Interviewer: A tryptophan lies amid the helices of this site, with a methionine and phenylalanines nearby. The target is a DUF2693 domain-containing protein from Porphyromonas, possibly just one domain of it, and the binder is a nanobody.

Target sequence: MSKTNRIRLSEVMSKAWYLFRTYGTTFSNALKRAWAWFKLRTQMQAGVVEFWFTKSDGTQRQAFGTLRSDLIGEVKGGERKHYEHLQTYWDTEKQDFRCFKLINLAI

Starting nanobody: DVQLVESGGGLVQPGGSLRLSCAASGDFSGKNVAGWYRQAPGKQRELVATIIGFGFAGYADSVKGRFTISRDNAKNTVYLQMNSLRPEDTAVYYCNAMDIFSPSDDDDYWGQGTLVTVSS

Structure prediction before any mutation:
Amino acid sequence: MSKTNRIRLSEVMSKAWYLFRTYGTTFSNALKRAWAWFKLRTQMQAGVVEFWFTKSDGTQRQAFGTLRSDLIGEVKGGERKHYEHLQTYWDTEKQDFRCFKLINLAI
Amino acid sequence: DVQLVESGGGLVQPGGSLRLSCAASGDFSGKNVAGWYRQAPGKQRELVATIIGFGFAGYADSVKGRFTISRDNAKNTVYLQMNSLRPEDTAVYYCNAMDIFSPSDDDDYWGQGTLVTVSS
């Protein structure tokens, strides 16, 4: 129990420092976004989750996403790369993988 | 409200050590993240070290391996052990605390700072 909690907090801390260094935001903001990302990822592993993020043009997008394998539809194309600044999810409305920048996740 | 008071600063020769303390009063139990920042004359405040919980720490590259952040919740105190000090570590050091579940930069708590001077 205690060791498992330490591993999860370490991941959040590591992501927060990554976001802080990469985007030049305050550490408070980086940490809040890292925690929000961690919670969202955990929730998407369990089912479909409604969430919002800011698109590159500044507008907000509502998404219904999941990472649960039995809810993911037909996968097209080759292997998907994983980038530390992005979260990939199966978009249940678009029926395709989409991603968003972690720093842009609405909280 | 939480009130933070830094102490332990002073004048030290290069290669020396200091231990900074950040004592909290008020309800500190809800502040699950603490950090140390420093501001050298004419420069912007920079993040030095952070701790979440009791042992998950992160450090700026410039201090990694020399500085250690720690926390004693029984004493409501956060520490910064500074070893192998260099002249470029000269700064006013500030601690802060925050609640990761309260997502507003305006809710961060800061102390008034303690001066560290590293000079021969």

How do they meet?

Designer: All the structures and outcomes here are computed predictions, not measurements. That tryptophan is the target's W17, which meets the binder's framework L47 and CDR2 T50. CDR2 also covers target L9 and M13, while CDR3 lies along target S28, L31, K32 and W35. Numbering is sequential along each chain, not an antibody scheme. Each trial mutates the template, meaning the best binder so far.

Interviewer: We begin with G55D/D105N. G55 has no steady contact, and D105 forms a salt bridge with target K32.

Designer: Predicted binding is stronger, and this becomes the template. D55 grazes target M1, N105 rests against target N29, and the binder's D107 takes over the bridge to K32. The charge pairing is thus relocated, though I can't credit either mutation alone.

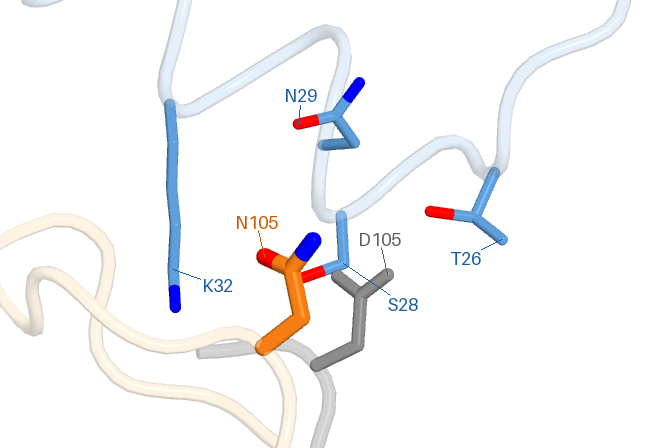
D105N beside target T26, S28, N29 and K32, with the old side chain gray, the new one orange and target residues blue. The close-ups each come from a single predicted structure, whose polar contacts are dashed; the text goes by what most predictions agree on, which may be fewer bonds.

Interviewer: What about F56Y/A57L in CDR2? F56 lies against target L9, S10 and M13, and A57 just brushes M13.

Designer: It scores far below the template, with no reliable bound model. A hydroxyl may be unwelcome on that largely nonpolar patch, or the leucine may lack room.

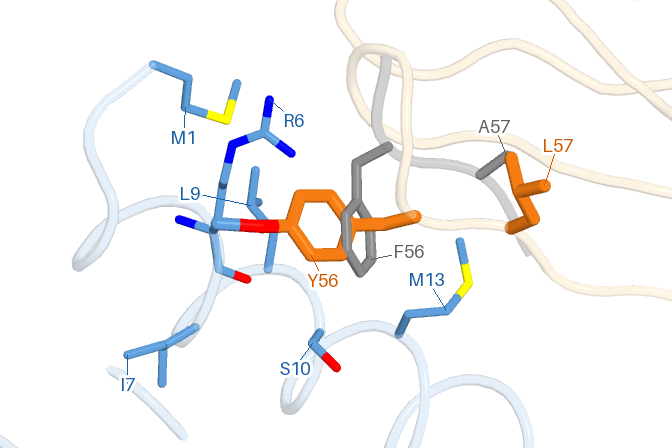
F56Y/A57L with target R6, L9, S10 and M13.

Interviewer: In CDR3, D99 lightly touches target K32, and I100 rests on target L31 and W35. What does D99R/I100V do?

Designer: It is predicted to weaken binding greatly, and no convincing complex emerges. Arginine would bring positive charge near a lysine, while valine offers less hydrophobic surface. Either could contribute.

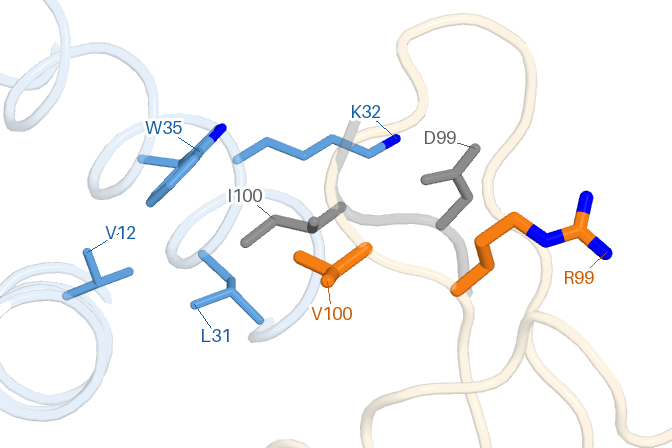
D99R/I100V with target L31, K32 and W35.

Interviewer: G58N/D99R pairs that arginine with a mutation at G58, which skims target M13 and W17.

Designer: Again the score falls far below the template's, without a dependable pose. D99R is shared by both trials, making it a suspect, but asparagine might also crowd the space over W17.

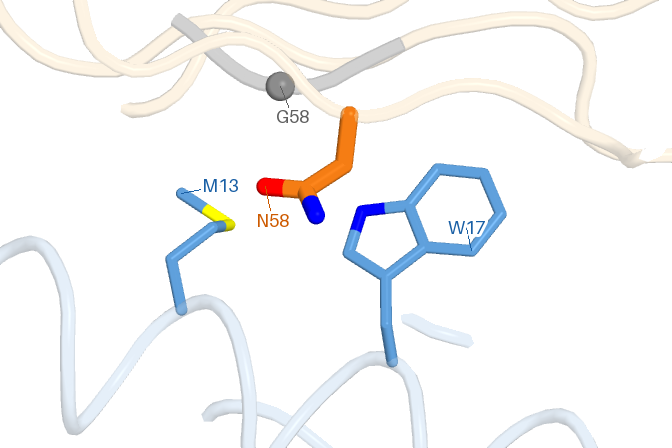
G58N beside target M13 and W17.

Interviewer: And V33I/D108S? V33, in CDR1, contacts target L31, and D108 hydrogen-bonds to target S28.

Designer: That pair is expected to hurt. I33 still meets L31, but S108 holds no steady contact, and the binder's M98 and S102 let go of target K32. A looser CDR3 may outweigh the hydrogen bonds gained at target W17 and R21.

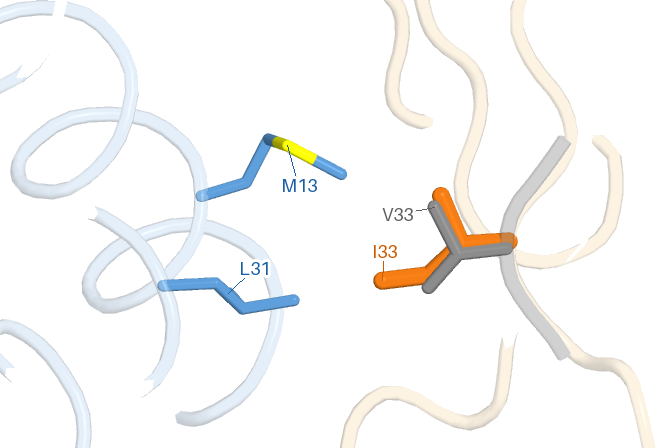
V33I near target M13 and L31, with the old binder laid onto the new pose.

Interviewer: Next comes F56I/F101M. F56 covers target L9, S10 and M13, and F101 leans on target W35.

Designer: This scores above the template and replaces it. I56 keeps L9 and M13 and reaches target R6, while M101 stays on W35. Aliphatic side chains may fit these helical surfaces better than rigid rings, although their separate effects are unknown.

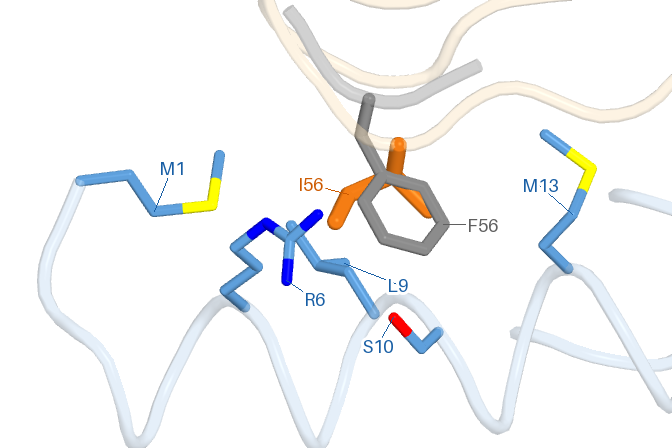
F56I among target R6, L9, S10 and M13.

Interviewer: How does G58W/I100V fare? G58 sits just within reach of target M13 and W17, and I100 contacts target L31 and W35.

Designer: Predicted binding is much weaker, and the nanobody can't be placed with confidence. A large ring could obstruct the approach to W17. I100V has also appeared in a poor result before, so the cause is ambiguous.

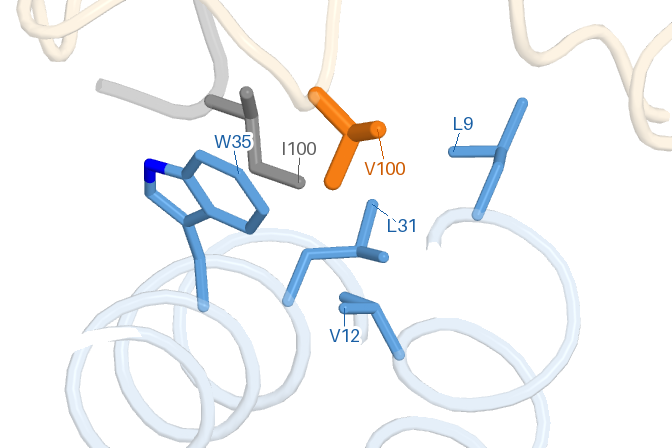
I100V with target L9, V12, L31 and W35.

Interviewer: Then V33L/Y59I, where V33 touches target L31 and Y59 has only glancing contact with target W17 and R21.

Designer: It lands far below the template, with no trustworthy complex to inspect. Both replacements are hydrophobic, so I suspect shape, or disturbed support for the binder's loops.

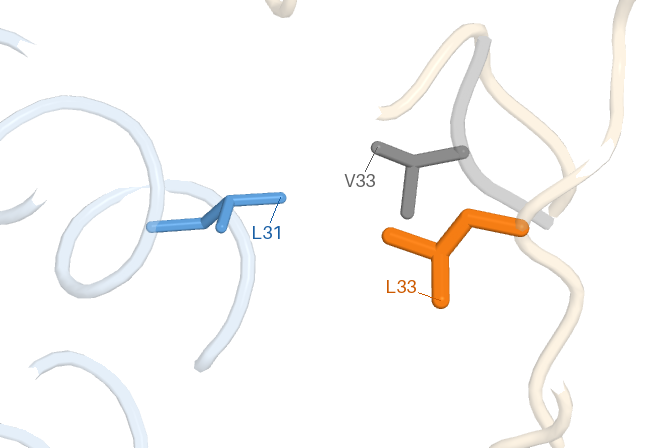
V33L beside target L31.

Interviewer: In the current template, D55 forms a salt bridge with target R6, and I100 lies on target L31 and W35. What happens with D55G/I100S?

Designer: The pair is predicted to weaken binding. G55 loses R6, S100 keeps only L31, and the backbone hydrogen bonds from binder S102 and S104 to target K32 disappear. The cost plausibly comes from giving up both a charge pair and cover over W35.

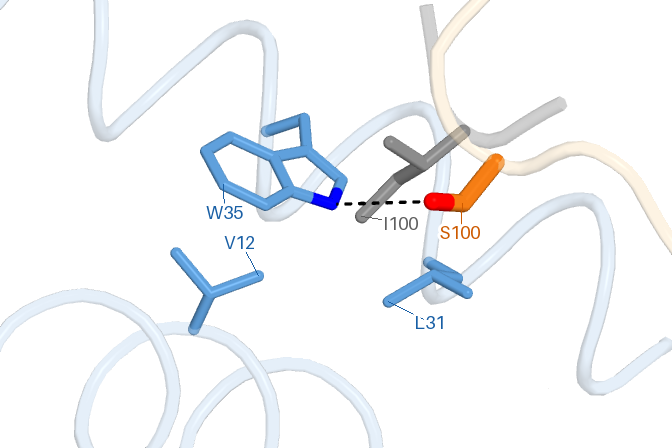
I100S with target V12, L31 and W35.

Interviewer: Consider I52V/I56H. Both isoleucines contact target L9 and M13, and I56 also meets target R6.

Designer: It is expected to hurt badly. V52 retains its partners, but H56 touches only target S10, and the bridge from binder D107 to target K32 goes. The more polar histidine probably suits the L9 and M13 patch poorly, though valine may share the cost.

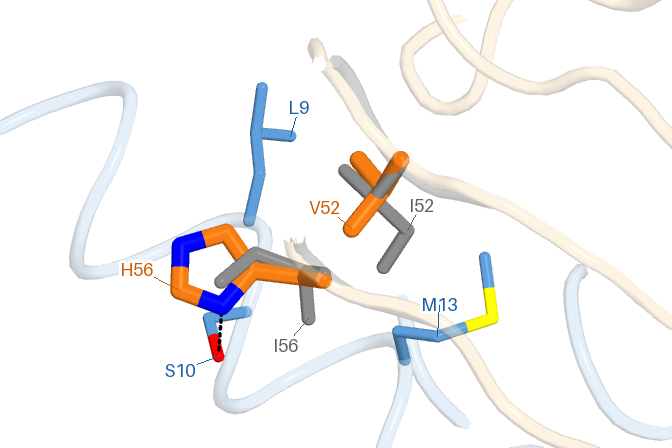
I52V/I56H near target L9, S10 and M13, with the old binder laid onto the new pose.

Interviewer: What of D55H/Y59F? D55 pairs with target R6, and Y59 brushes target W17 and R21.

Designer: Predicted binding is essentially unchanged, so the template stays. H55 rests against target M1 and R6, and F59 still grazes W17. Neither the salt bridge nor the tyrosine hydroxyl seems essential, perhaps because histidine's packing compensates.

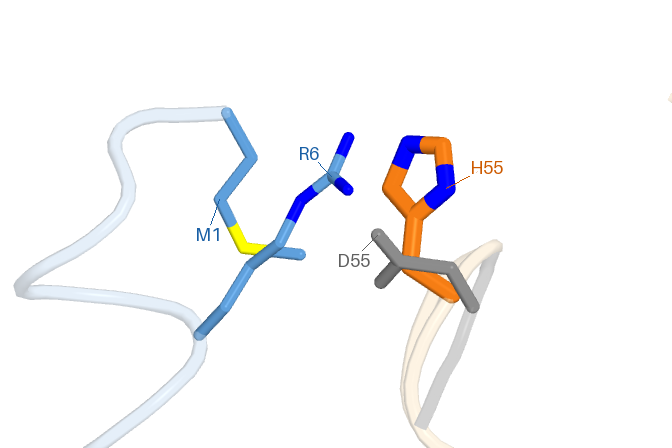
D55H beside target M1 and R6.

Interviewer: V33S/I100T alters two residues that touch target L31, with I100 also on target W35.

Designer: That scores below the template. S33 hardly reaches L31, T100 trades W35 for target K32, and binder M98 loses both L31 and K32. Small polar side chains seem to cover this hydrophobic stretch poorly.

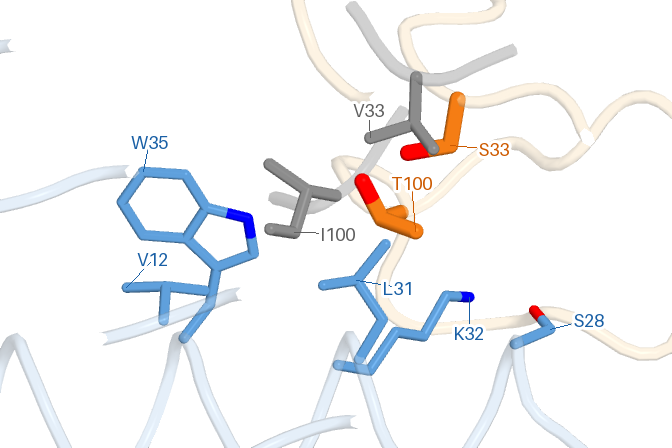
V33S/I100T with target S28, L31, K32 and W35.

Interviewer: And M98T/D108N? M98 spans target S28, L31 and K32, and D108 hydrogen-bonds to S28.

Designer: Predicted binding is weaker. Neither new residue keeps a steady contact, and binder D107 loses its bridge to K32. Threonine probably lacks methionine's reach, and neutral asparagine may accept the hydrogen bond less well.

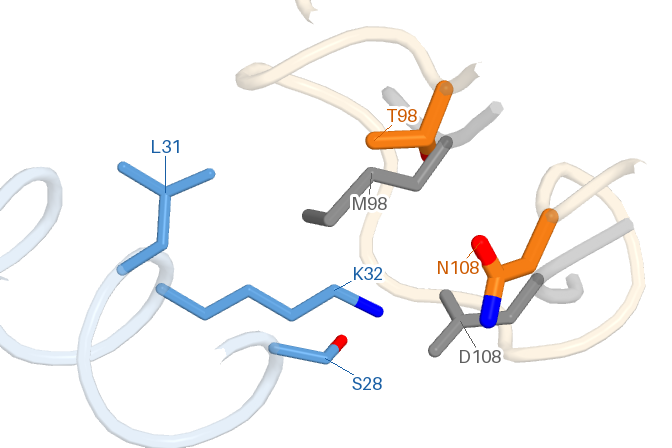
M98T/D108N near target S28, L31 and K32.

Interviewer: Now I52V/D107W, with I52 on target L9 and M13, and D107 bridging to target K32.

Designer: The prediction is for much weaker binding. The pose shifts: V52 keeps its contacts and W107 settles on target L31, but binder I56 leaves L9 and M13. Swapping a charge pair for a bulky ring may pull the binder out of position, though I52V isn't cleared.

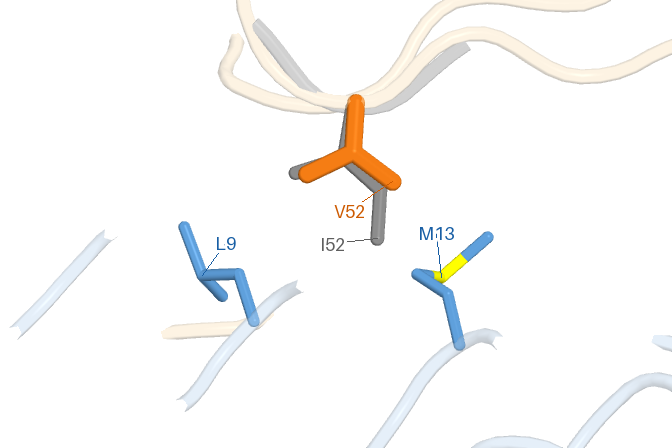
I52V near target L9 and M13, with the old binder laid onto the new pose.

Interviewer: G58L/D107Y changes that same partner of target K32, plus the glycine skimming target M13 and W17.

Designer: It scores far below the template and yields no credible pose. Asparagine, tryptophan and leucine at 58 have all accompanied this result, which suggests little room there, but each came with another suspect mutation.

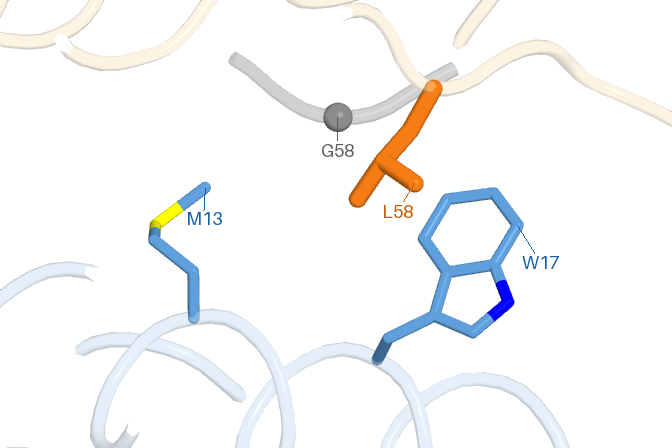
G58L beside target M13 and W17.

Interviewer: What about I52M/I56V? These residues share target L9 and M13, with I56 extending to target R6.

Designer: It scores about level with the template, which is retained. M52 adds target V12, and V56 exchanges R6 for target S10. Both still cover L9 and M13, so the patch seems to tolerate some reshuffling of aliphatic side chains.

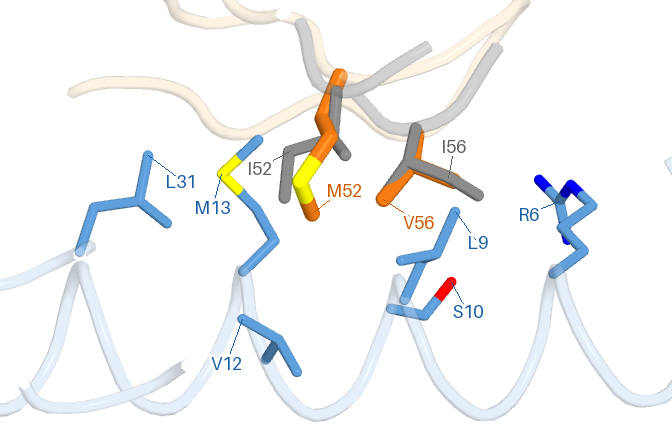
I52M/I56V among target R6, L9, S10, V12 and M13.

Interviewer: In T50Q/A57S, the threonine contacts target M13, W17 and F27, while the alanine just grazes M13.

Designer: This is predicted to weaken binding sharply. Q50 keeps M13 and F27 but loses W17, S57 still only brushes M13, and binder I56 comes off M13. A longer polar side chain probably fits poorly beside the tryptophan, although the serine's part is unknown.

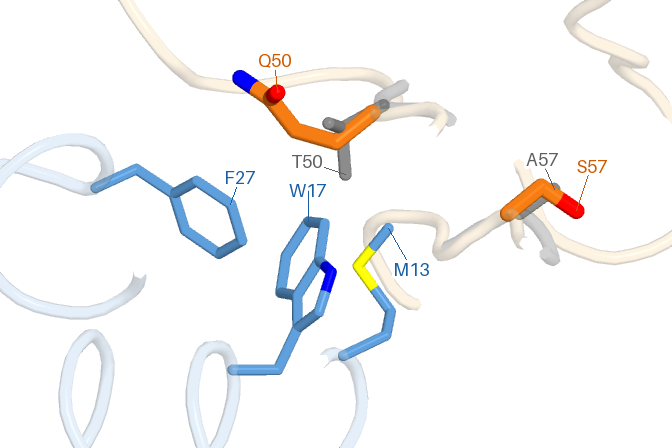
T50Q/A57S with target M13, W17 and F27.

Interviewer: How about G30D/I52L? G30 has no stable target contact, and I52 sits on target L9 and M13.

Designer: It is expected to help, and becomes the template. D30 makes no steady contact, and L52 keeps only L9. Binder V33 moves from target L31 to M13, T50 hydrogen-bonds to target W17, and I56 adds target S10. The fit may improve overall, but similar shifts occur in poorer designs, so the contacts don't explain the gain.

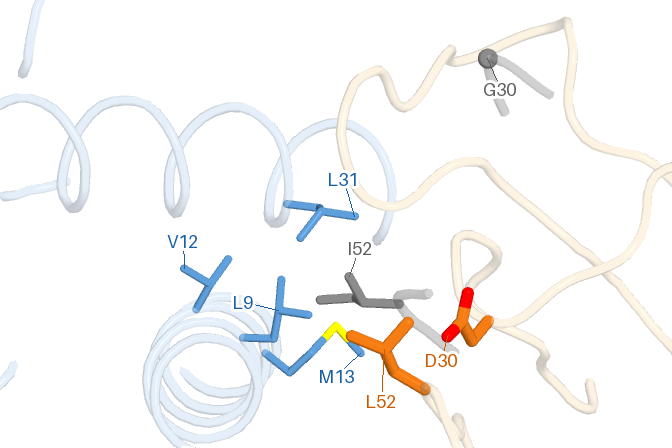
G30D/I52L with target L9, V12, M13 and L31.

Interviewer: And L52Y/P103R? L52 touches target L9, and P103 lies across target S28, L31 and K32.

Designer: Predicted binding is weaker. Y52 contacts L9 and M13, but R103 leaves the proline's partners for target I107 and comes close to target K39. Binder I100 also loses its backbone hydrogen bond to target W35. Charge repulsion and a less constrained loop are plausible causes.

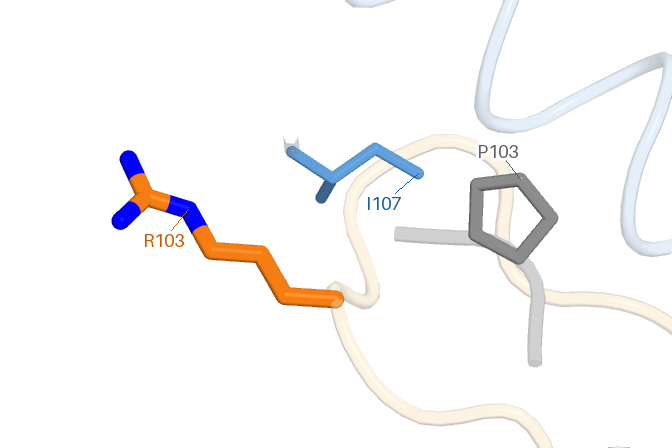
P103R near target I107, with the old binder laid onto the new pose.

Interviewer: Which design is best overall?

Designer: The one carrying G30D/I52L/G55D/F56I/F101M/D105N. It scores far above the start, and its predicted interface is moderately confident.

Final nanobody: DVQLVESGGGLVQPGGSLRLSCAASGDFSDKNVAGWYRQAPGKQRELVATILGFDIAGYADSVKGRFTISRDNAKNTVYLQMNSLRPEDTAVYYCNAMDIMSPSNDDDYWGQGTLVTVSS

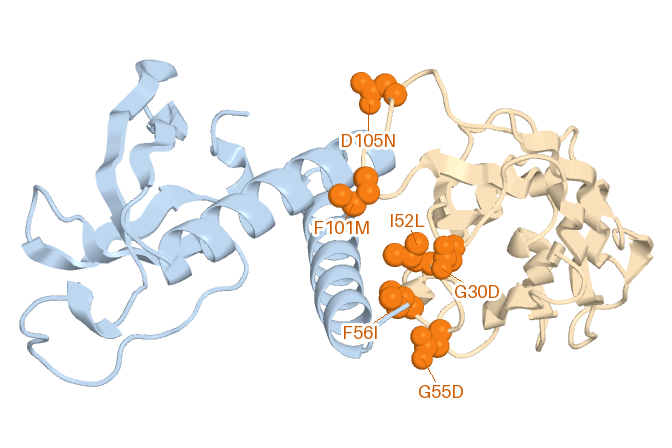
The whole final complex, with the target pale blue, the binder pale orange and side chains that differ from the start as orange spheres.

Interviewer: So what does this target want from a binder?

Designer: The predictions favor close hydrophobic cover with polar contacts around it. Binder L47 and the compact T50 hold target W17 and F27. Aliphatic residues at 52 and 56, with V33, cover target L9 and M13. In CDR3, I100 spans target L9, M13, L31 and W35, M101 adds to W35, and M98 and P103 lie along the helix bearing S28, to which S104 and N105 hydrogen-bond. At the edges, binder D61 pairs with target R21 and D55 with target R6, though histidine appears acceptable at 55.

They also favor keeping glycine at 58 and aspartate at 107 and 108. They disfavor smaller or polar residues at 98 and 100, glutamine at 50, histidine or tyrosine at 56, and arginine at 99 or 103 near the target's lysines. Since the mutations all came in pairs, each of these preferences remains an inference.